A binder for this site on the DUF305 domain-containing protein had to suit a chemically mixed surface. Its helices and adjoining loops placed nonpolar side chains beside acids, amides and hydroxyls, so covering the oily parts risked cutting polar groups off from water without offering them new partners. All structures here were predicted, and every verdict on binding was calculated from them rather than measured.

The target sequence: MNEHGEHAMDIMKKHDPQSYAQIEDPESYFSALGEDIQQQIWDLSDQLIPTRGEEPPLEYVGLVNMAKFRARGQVYQETIYASIPPEPEEMEEMQPPPSEEQ

The starting binder, a nanobody: DVQLVESGGGLVQPGGSLRLSCAASGFTISTYRMSWFRQAPGKEREFIGAIMPFGDSTYYADSEKGRFTISRDNSKNTLYLQMNSLRPEDTAVYYCAATRAIMPTKPEEYSYWGQGTLVTVSS

Co-folded model of the target and the binder:
């Protein structure tokens, strides 16, 4: 089970425990779901990554990392967070952290 | 263009069985969460159950567990609902729906909908 499947499981346990309890095979369910989320993030990242221009190499790496961060945030909002009652601050959680790794 | 078309509805006696179909076009159902909903006259649209993408895992609303079975045939791009031990309170318009959301029990979480098929359970 990848990090996306673990996060999705934790969110469902917390916000919809009744539906979680009805899942006959949670490990299989969230493992497959986590893989699907990862694939959606890769597909969206590819769309968001800017074409290499004249940027210095480290600046381009920063643009790529921003695209990946935005893709993950958007996919999480459309999949994991879609069922949670809206809170204004939840949208702020999609902003990139100040010191981005990798 | 995305389209979902339900079929197989009709009149059935209490205790009977009925199999609904939902033919999809414009997308591959194995990559979406596919669900059945129903709406009885004067009621809100009610979640019945779902089948997960990339596998055969299913889950159902408590009220429907044990009587209804969701399945799909990826080669026909078609979703099924097998309904057994039907009761008059199962009378409703039945809808199939598709989404990418992980906890999709509410209708607003679904991106694509069929037009519905009427099931009437009456003696």
């Amino acid at each position: 089970m990848n990090e996306h499947g673990e996060h999705a499981m934790d969110i469902m346990k917390k916000h919809d425990p009744q539906s979680y309890a009805q899942i006959e095979d949670p490990e299989s369910y969230f493992s497959a779901l986590g893989e699907d989320i990862q694939q959606q993030i890769w597909d969206l990242s590819d769309q968001l990554i800017p074409t290499r221009g004249e940027e210095p190499p480290l600046e381009y790496v920063g643009l790529v990392n921003m695209a990946k961060f935005r893709a993950r945030g958007q996919v999480y909002q459309e999949t994991i967070y879609a069922s949670i009652p809206p809170e204004p601050e939840e949208m702020e959680e999609m902003q990139p952290p100040p010191s981005e790794e990798q | 263009d995305v389209q979902l078309v339900e079929s197989g509805g009709g009149l059935v006696q209490p205790g009977g069985s009925l199999r609904l179909s939902c033919a999809a076009s414009g997308f591959t159902i194995s990559t979406y969460r596919m669900s059945w909903f129903r709406q009885a006259p004067g009621k809100e649209r009610e979640f019945i159950g779902a089948i997960m993408p990339f596998g055969d895992s299913t889950y159902y609303a408590d009220s429907e567990k044990g009587r209804f079975t969701i399945s799909r045939d990826n080669s026909k791009n078609t979703l099924y609902l097998q309904m057994n031990s039907l009761r008059p309170e199962d009378t409703a318009v039945y809808y199939c729906a598709a989404t990418r959301a992980i906890m999709p029990t509410k209708p607003e979480e679904y991106s694509y909908w069929g037009q519905g098929t009427l099931v009437t359970v009456s003696s």

Residues were numbered sequentially along each chain, not by an antibody scheme. In the starting model, the binder's Arg33 in CDR1 and Met52 in CDR2 met target Tyr29, while its Phe54 lay against target Asp36. From CDR3, Arg100 paired with that same aspartate, Ile102 and Met103 reached a largely nonpolar patch, and Glu109 touched target Ser83. Each step mutated the running best, initially this design, and was compared with it.

Step 1, R33P, ranked worse. Arg33 had rested against target Tyr29 and hydrogen-bonded to it, whereas the proline variant could not be placed reliably on the target. Proline lacks arginine's reach and hydrogen-bond donors and also constrains the backbone, so either lost contact or a distorted CDR1 could have been responsible. Arg33 stayed.

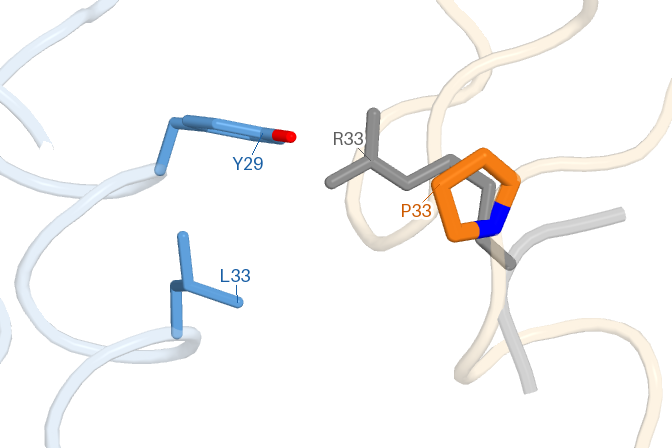
R33P beside target Tyr29 and Leu33, with the old side chain in gray, the new one in orange and target residues in blue. Here and below, any dashes link polar atoms that lie close in one sampled model; the description keeps to bonds found in a majority of the models.

In step 2, R100Q made the modelled interaction weaker. The CDR3 arginine had formed a salt bridge with target Asp36 and leaned on target Gln40; with glutamine, the binding arrangement became uncertain. Glutamine can still hydrogen-bond but is shorter and neutral, which suggested that charge or reach mattered opposite the acid. Arg100 was kept.

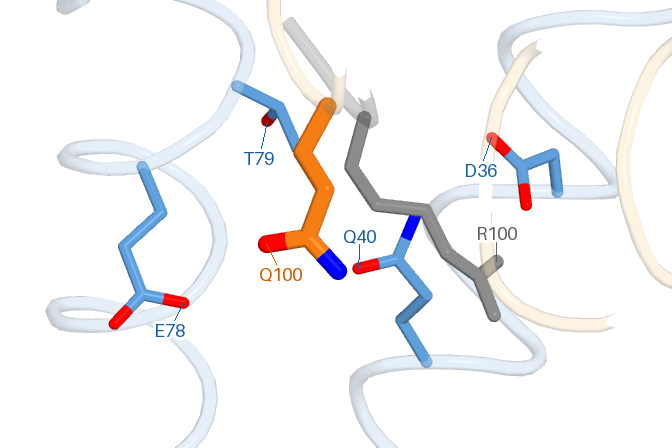
R100Q with target Asp36, Gln40, Glu78 and Thr79.

The calculation disfavored M103W in step 3. Met103 in CDR3 had fitted against target Met12, Asp16 and Ser83, with its backbone hydrogen-bonded to the serine. No dependable pose emerged for tryptophan, perhaps because its rigid rings could not follow a contour that flexible methionine could. The starting design remained the running best.

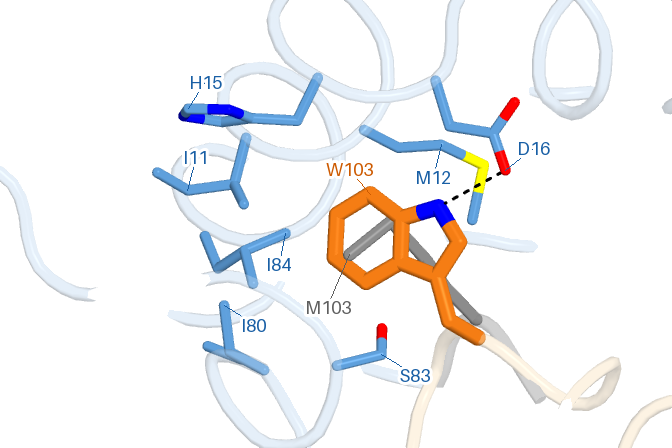
M103W among target Ile11, Met12, His15, Asp16, Ile80, Ser83 and Ile84.

Step 4, M52L, was predicted to boost binding. This CDR2 position lay against target Tyr29 both before and after, so the contacts did not explain the gain. Leucine has fewer rotatable bonds and may have given up less freedom in settling on the ring. The Leu52 variant became the running best.

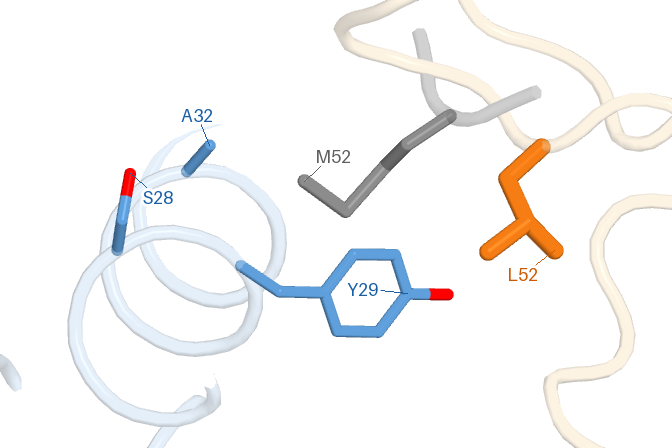
M52L near target Ser28, Tyr29 and Ala32.

With L52F+E109L in step 5, the modelled interaction got stronger. Phe52 kept the contact with target Tyr29 and extended to target Ser19 and Ile23, as a broad aromatic ring might be expected to. In CDR3, Leu109 touched target Ala82 as well as Ser83. Elsewhere, binder Ser57 gained hydrogen bonds to the target backbone at Gln22 and Glu24, while binder Tyr59 lost contact with Gln22. Both mutations were carried forward, although this comparison alone could not divide the credit.

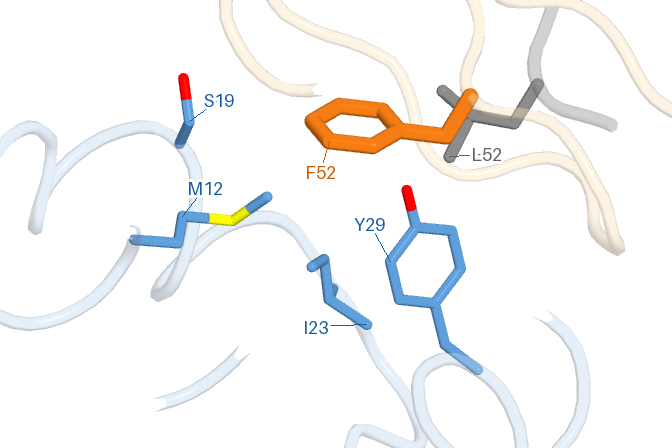
L52F with target Met12, Ser19, Ile23 and Tyr29.

Step 6, the reversion L109E, ranked better. Glutamate gave up leucine's contact with target Ala82 but touched and hydrogen-bonded to target Ser83, suggesting that a polar partner suited this spot. Binder Tyr59 returned to target Gln22, and binder Ser57 lost its bond to that residue's backbone. This new running best differed from the step 4 design only by L52F, which isolated phenylalanine as the helpful part of step 5.

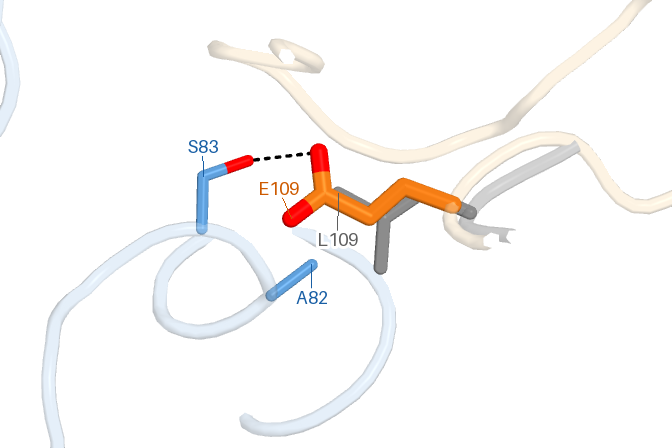
L109E beside target Ala82 and Ser83.

Y59L+R100T, in step 7, ranked far worse. Tyr59 in CDR2 had lain against target Gln22, but leucine only grazed that residue and target Ser19. Thr100 lost the salt bridge to target Asp36 and the contact with Gln40, merely brushing target Glu78 and Thr79. The bond from binder Ser57 to target Glu24 also disappeared. Losing the charge pair was a plausible cause, given step 2, but the mutations were not tested separately. Neither was kept.

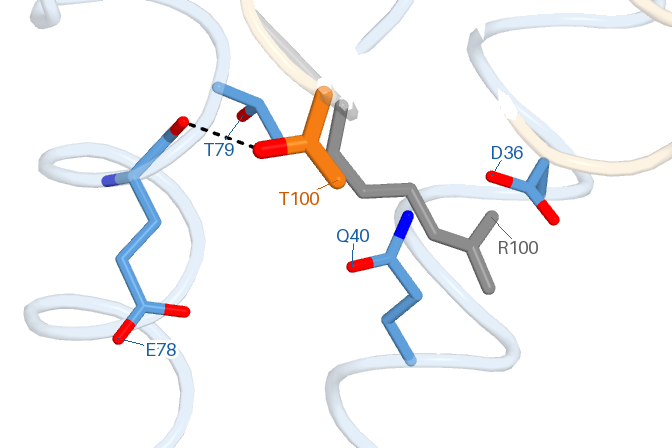
R100T with target Asp36, Gln40, Glu78 and Thr79.

In step 8, P53L was predicted to diminish binding sharply. Pro53 in CDR2 had sat against target Tyr29, and the leucine variant had no well-defined placement. Since leucine is also nonpolar, the proline's compact shape or its restraint of the loop between Phe52 and Phe54 probably mattered more than oiliness alone. Pro53 stayed.

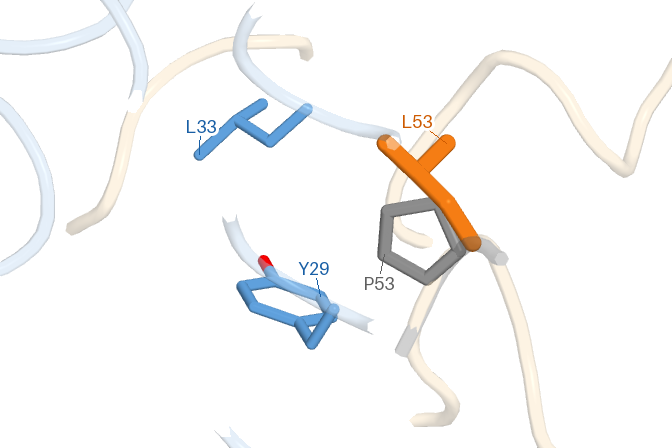
P53L laid onto the earlier design's pose, near target Tyr29 and Leu33.

Step 9, Y59V, left the ranking essentially unchanged. Valine maintained tyrosine's contact with target Gln22, and binder Ser57 gained a hydrogen bond to that residue's backbone. The aromatic ring and its hydroxyl therefore seemed dispensable in this setting. With no clear advantage for valine, the running best retained Tyr59.

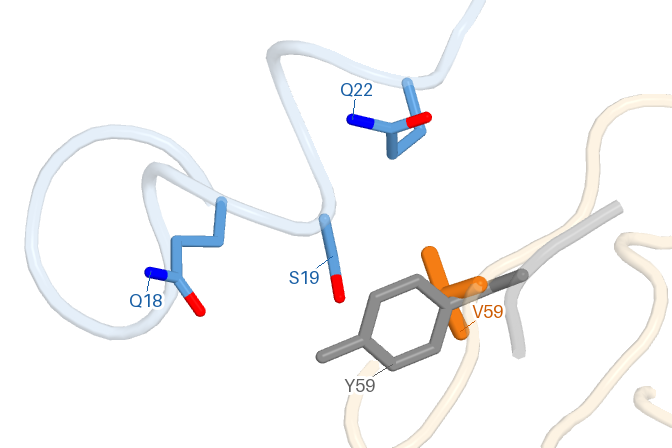
Y59V beside target Gln18, Ser19 and Gln22.

The modelled interaction weakened with F54G+P104A in step 10. Phe54 in CDR2 had covered target Tyr29, Ala32, Leu33 and Asp36, whereas glycine offered only a backbone hydrogen bond to Asp36. In CDR3, Pro104 had skimmed target Ser83, but Ala104 bonded through its backbone to target Tyr29, with the binder now sitting differently. Removing the broad phenyl surface may have unseated the earlier pose, though the paired change left the cause open. The variant was set aside.

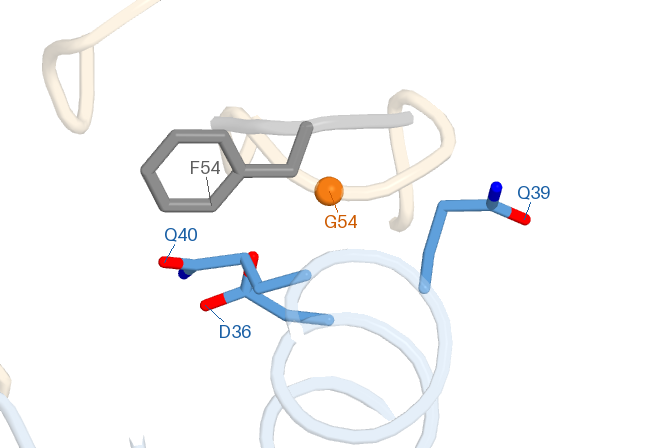
F54G with the old binder laid onto the new pose, near target Asp36, Gln39 and Gln40.

Step 11, P53W, was strongly disfavored by the calculation. Proline's contact with target Tyr29 gave way to a complex too uncertain to interpret. An aromatic replacement had now fared as poorly as an aliphatic one, consistent with a position that had little spare room or depended on proline's backbone geometry. The running best was unchanged.

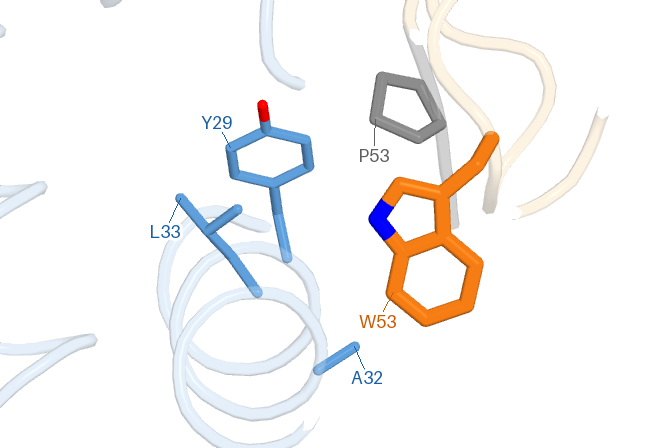
P53W laid onto the earlier design's pose, near target Tyr29, Ala32 and Leu33.

In step 12, T31L+G55S ranked worse. Thr31 in CDR1 had lightly touched target Asp36, and leucine found no consistent partner. Gly55 in CDR2 had lacked a persistent contact, while serine lay against Asp36 and hydrogen-bonded to it through both side chain and backbone. These bonds belonged to a different pose, so they may have come at the expense of a better overall fit. Neither mutation could be blamed alone, and both were dropped.

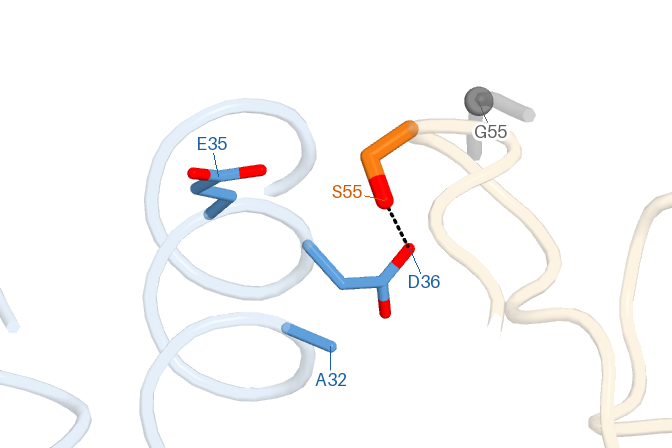
G55S with the old binder laid onto the new pose, near target Ala32, Glu35 and Asp36.

S57H made the modelled interaction much weaker in step 13. The CDR2 serine had hydrogen-bonded to the backbone of target Glu24, in a loop, and the histidine variant yielded no trustworthy arrangement. A small hydroxyl can approach a backbone closely, whereas an imidazole ring was probably too bulky to bond in the same geometry. Ser57 was retained.

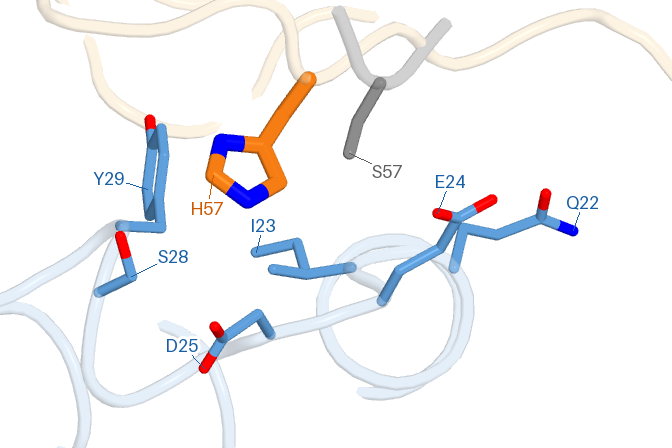
S57H among target Gln22, Ile23, Glu24, Asp25, Ser28 and Tyr29.

Step 14, F54V+I102T, brought a large drop in predicted binding. Ile102 in CDR3 had nestled among target Ala8, Met12, Leu33, Thr79 and Ile80, with a hydrogen bond between its backbone and that of Thr79. Phe54 had spread along the target helix from Tyr29 to Asp36. The variant could not be positioned with confidence. Valine offered less surface and threonine put a hydroxyl where the surroundings had been mostly nonpolar, so either could have contributed. Neither was carried forward.

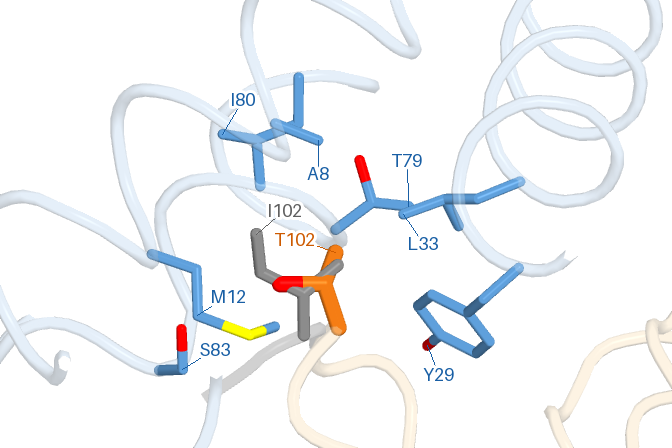
I102T among target Ala8, Met12, Tyr29, Leu33, Thr79, Ile80 and Ser83.

P53Q+I102W ranked far worse in step 15. Pro53 had met target Tyr29 and Ile102 had filled the space around target Met12 and Ile80, but no reliable contacts could be read for their replacements. Glutamine may have loosened CDR2, and tryptophan may have overfilled the isoleucine's site. Because replacing Pro53 alone had already been very costly, this step said little about tryptophan itself. The running best stood.

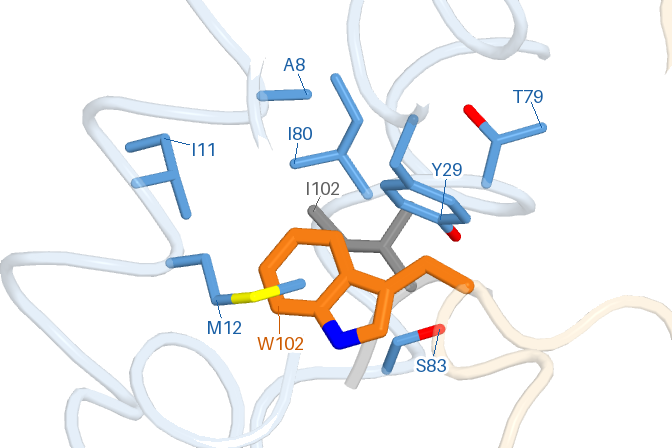
I102W among target Ala8, Ile11, Met12, Tyr29, Thr79, Ile80 and Ser83.

In step 16, P104A was favored by the calculation. Alanine, like proline, only brushed target Ser83, so the local contacts offered no explanation. Binder Tyr59, however, gained contacts with target Gln18 and Ser19, and a less constrained CDR3 may have let the nanobody settle more closely. Ala104 was carried forward. Its benefit on its own also pointed to F54G as the liability in step 10.

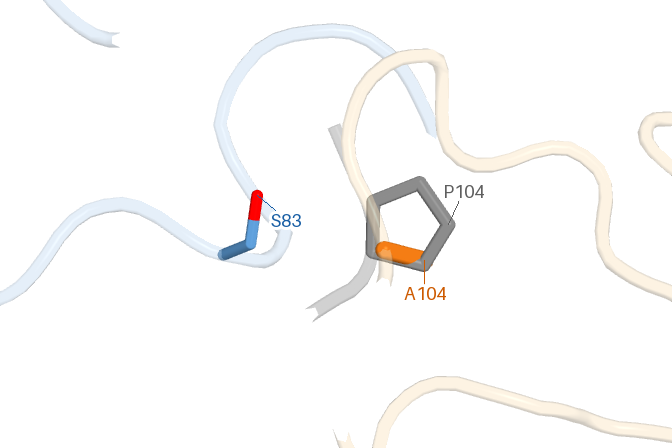
P104A beside target Ser83.

The step 16 design was the overall best and ranked far better than the start, from which it differed by M52F+P104A. Its interface was predicted with confidence.

The final sequence: DVQLVESGGGLVQPGGSLRLSCAASGFTISTYRMSWFRQAPGKEREFIGAIFPFGDSTYYADSEKGRFTISRDNSKNTLYLQMNSLRPEDTAVYYCAATRAIMATKPEEYSYWGQGTLVTVSS

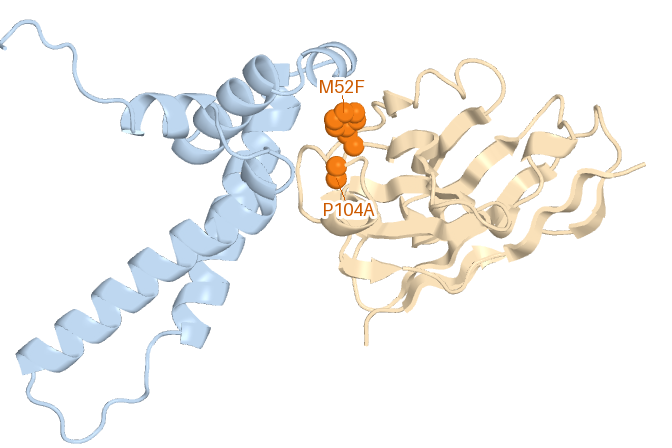
The whole final complex, with the target in pale blue, the binder in pale orange and the side chains changed by M52F+P104A as orange spheres.

The predictions favored a binder that held this target mainly through CDR2 and CDR3. In CDR2, that meant Phe52, Pro53 and Phe54 gathered around target Tyr29. Phenylalanine outranked leucine and methionine at 52, compact proline was strongly preferred at 53, and a broad ring appeared useful at 54, although it was replaced only in paired mutations. Nearby, a small hydrogen-bonding serine at 57 suited the target's loop backbone, while 59 accepted valine about as well as tyrosine.

In CDR3, the calculations favored a long, positive arginine at 100 opposite target Asp36, flexible methionine at 103, alanine over proline at 104, and glutamate over leucine at 109 beside target Ser83. A medium-sized nonpolar isoleucine seemed to suit 102, judging from its contacts and from paired mutations only. The changes predicted to be worth avoiding were proline at 33, loss of Pro53 or of the charge at 100, bulky rings at 57 or 103, and combinations that shrank Phe54 or gained hydrogen bonds only in a shifted pose.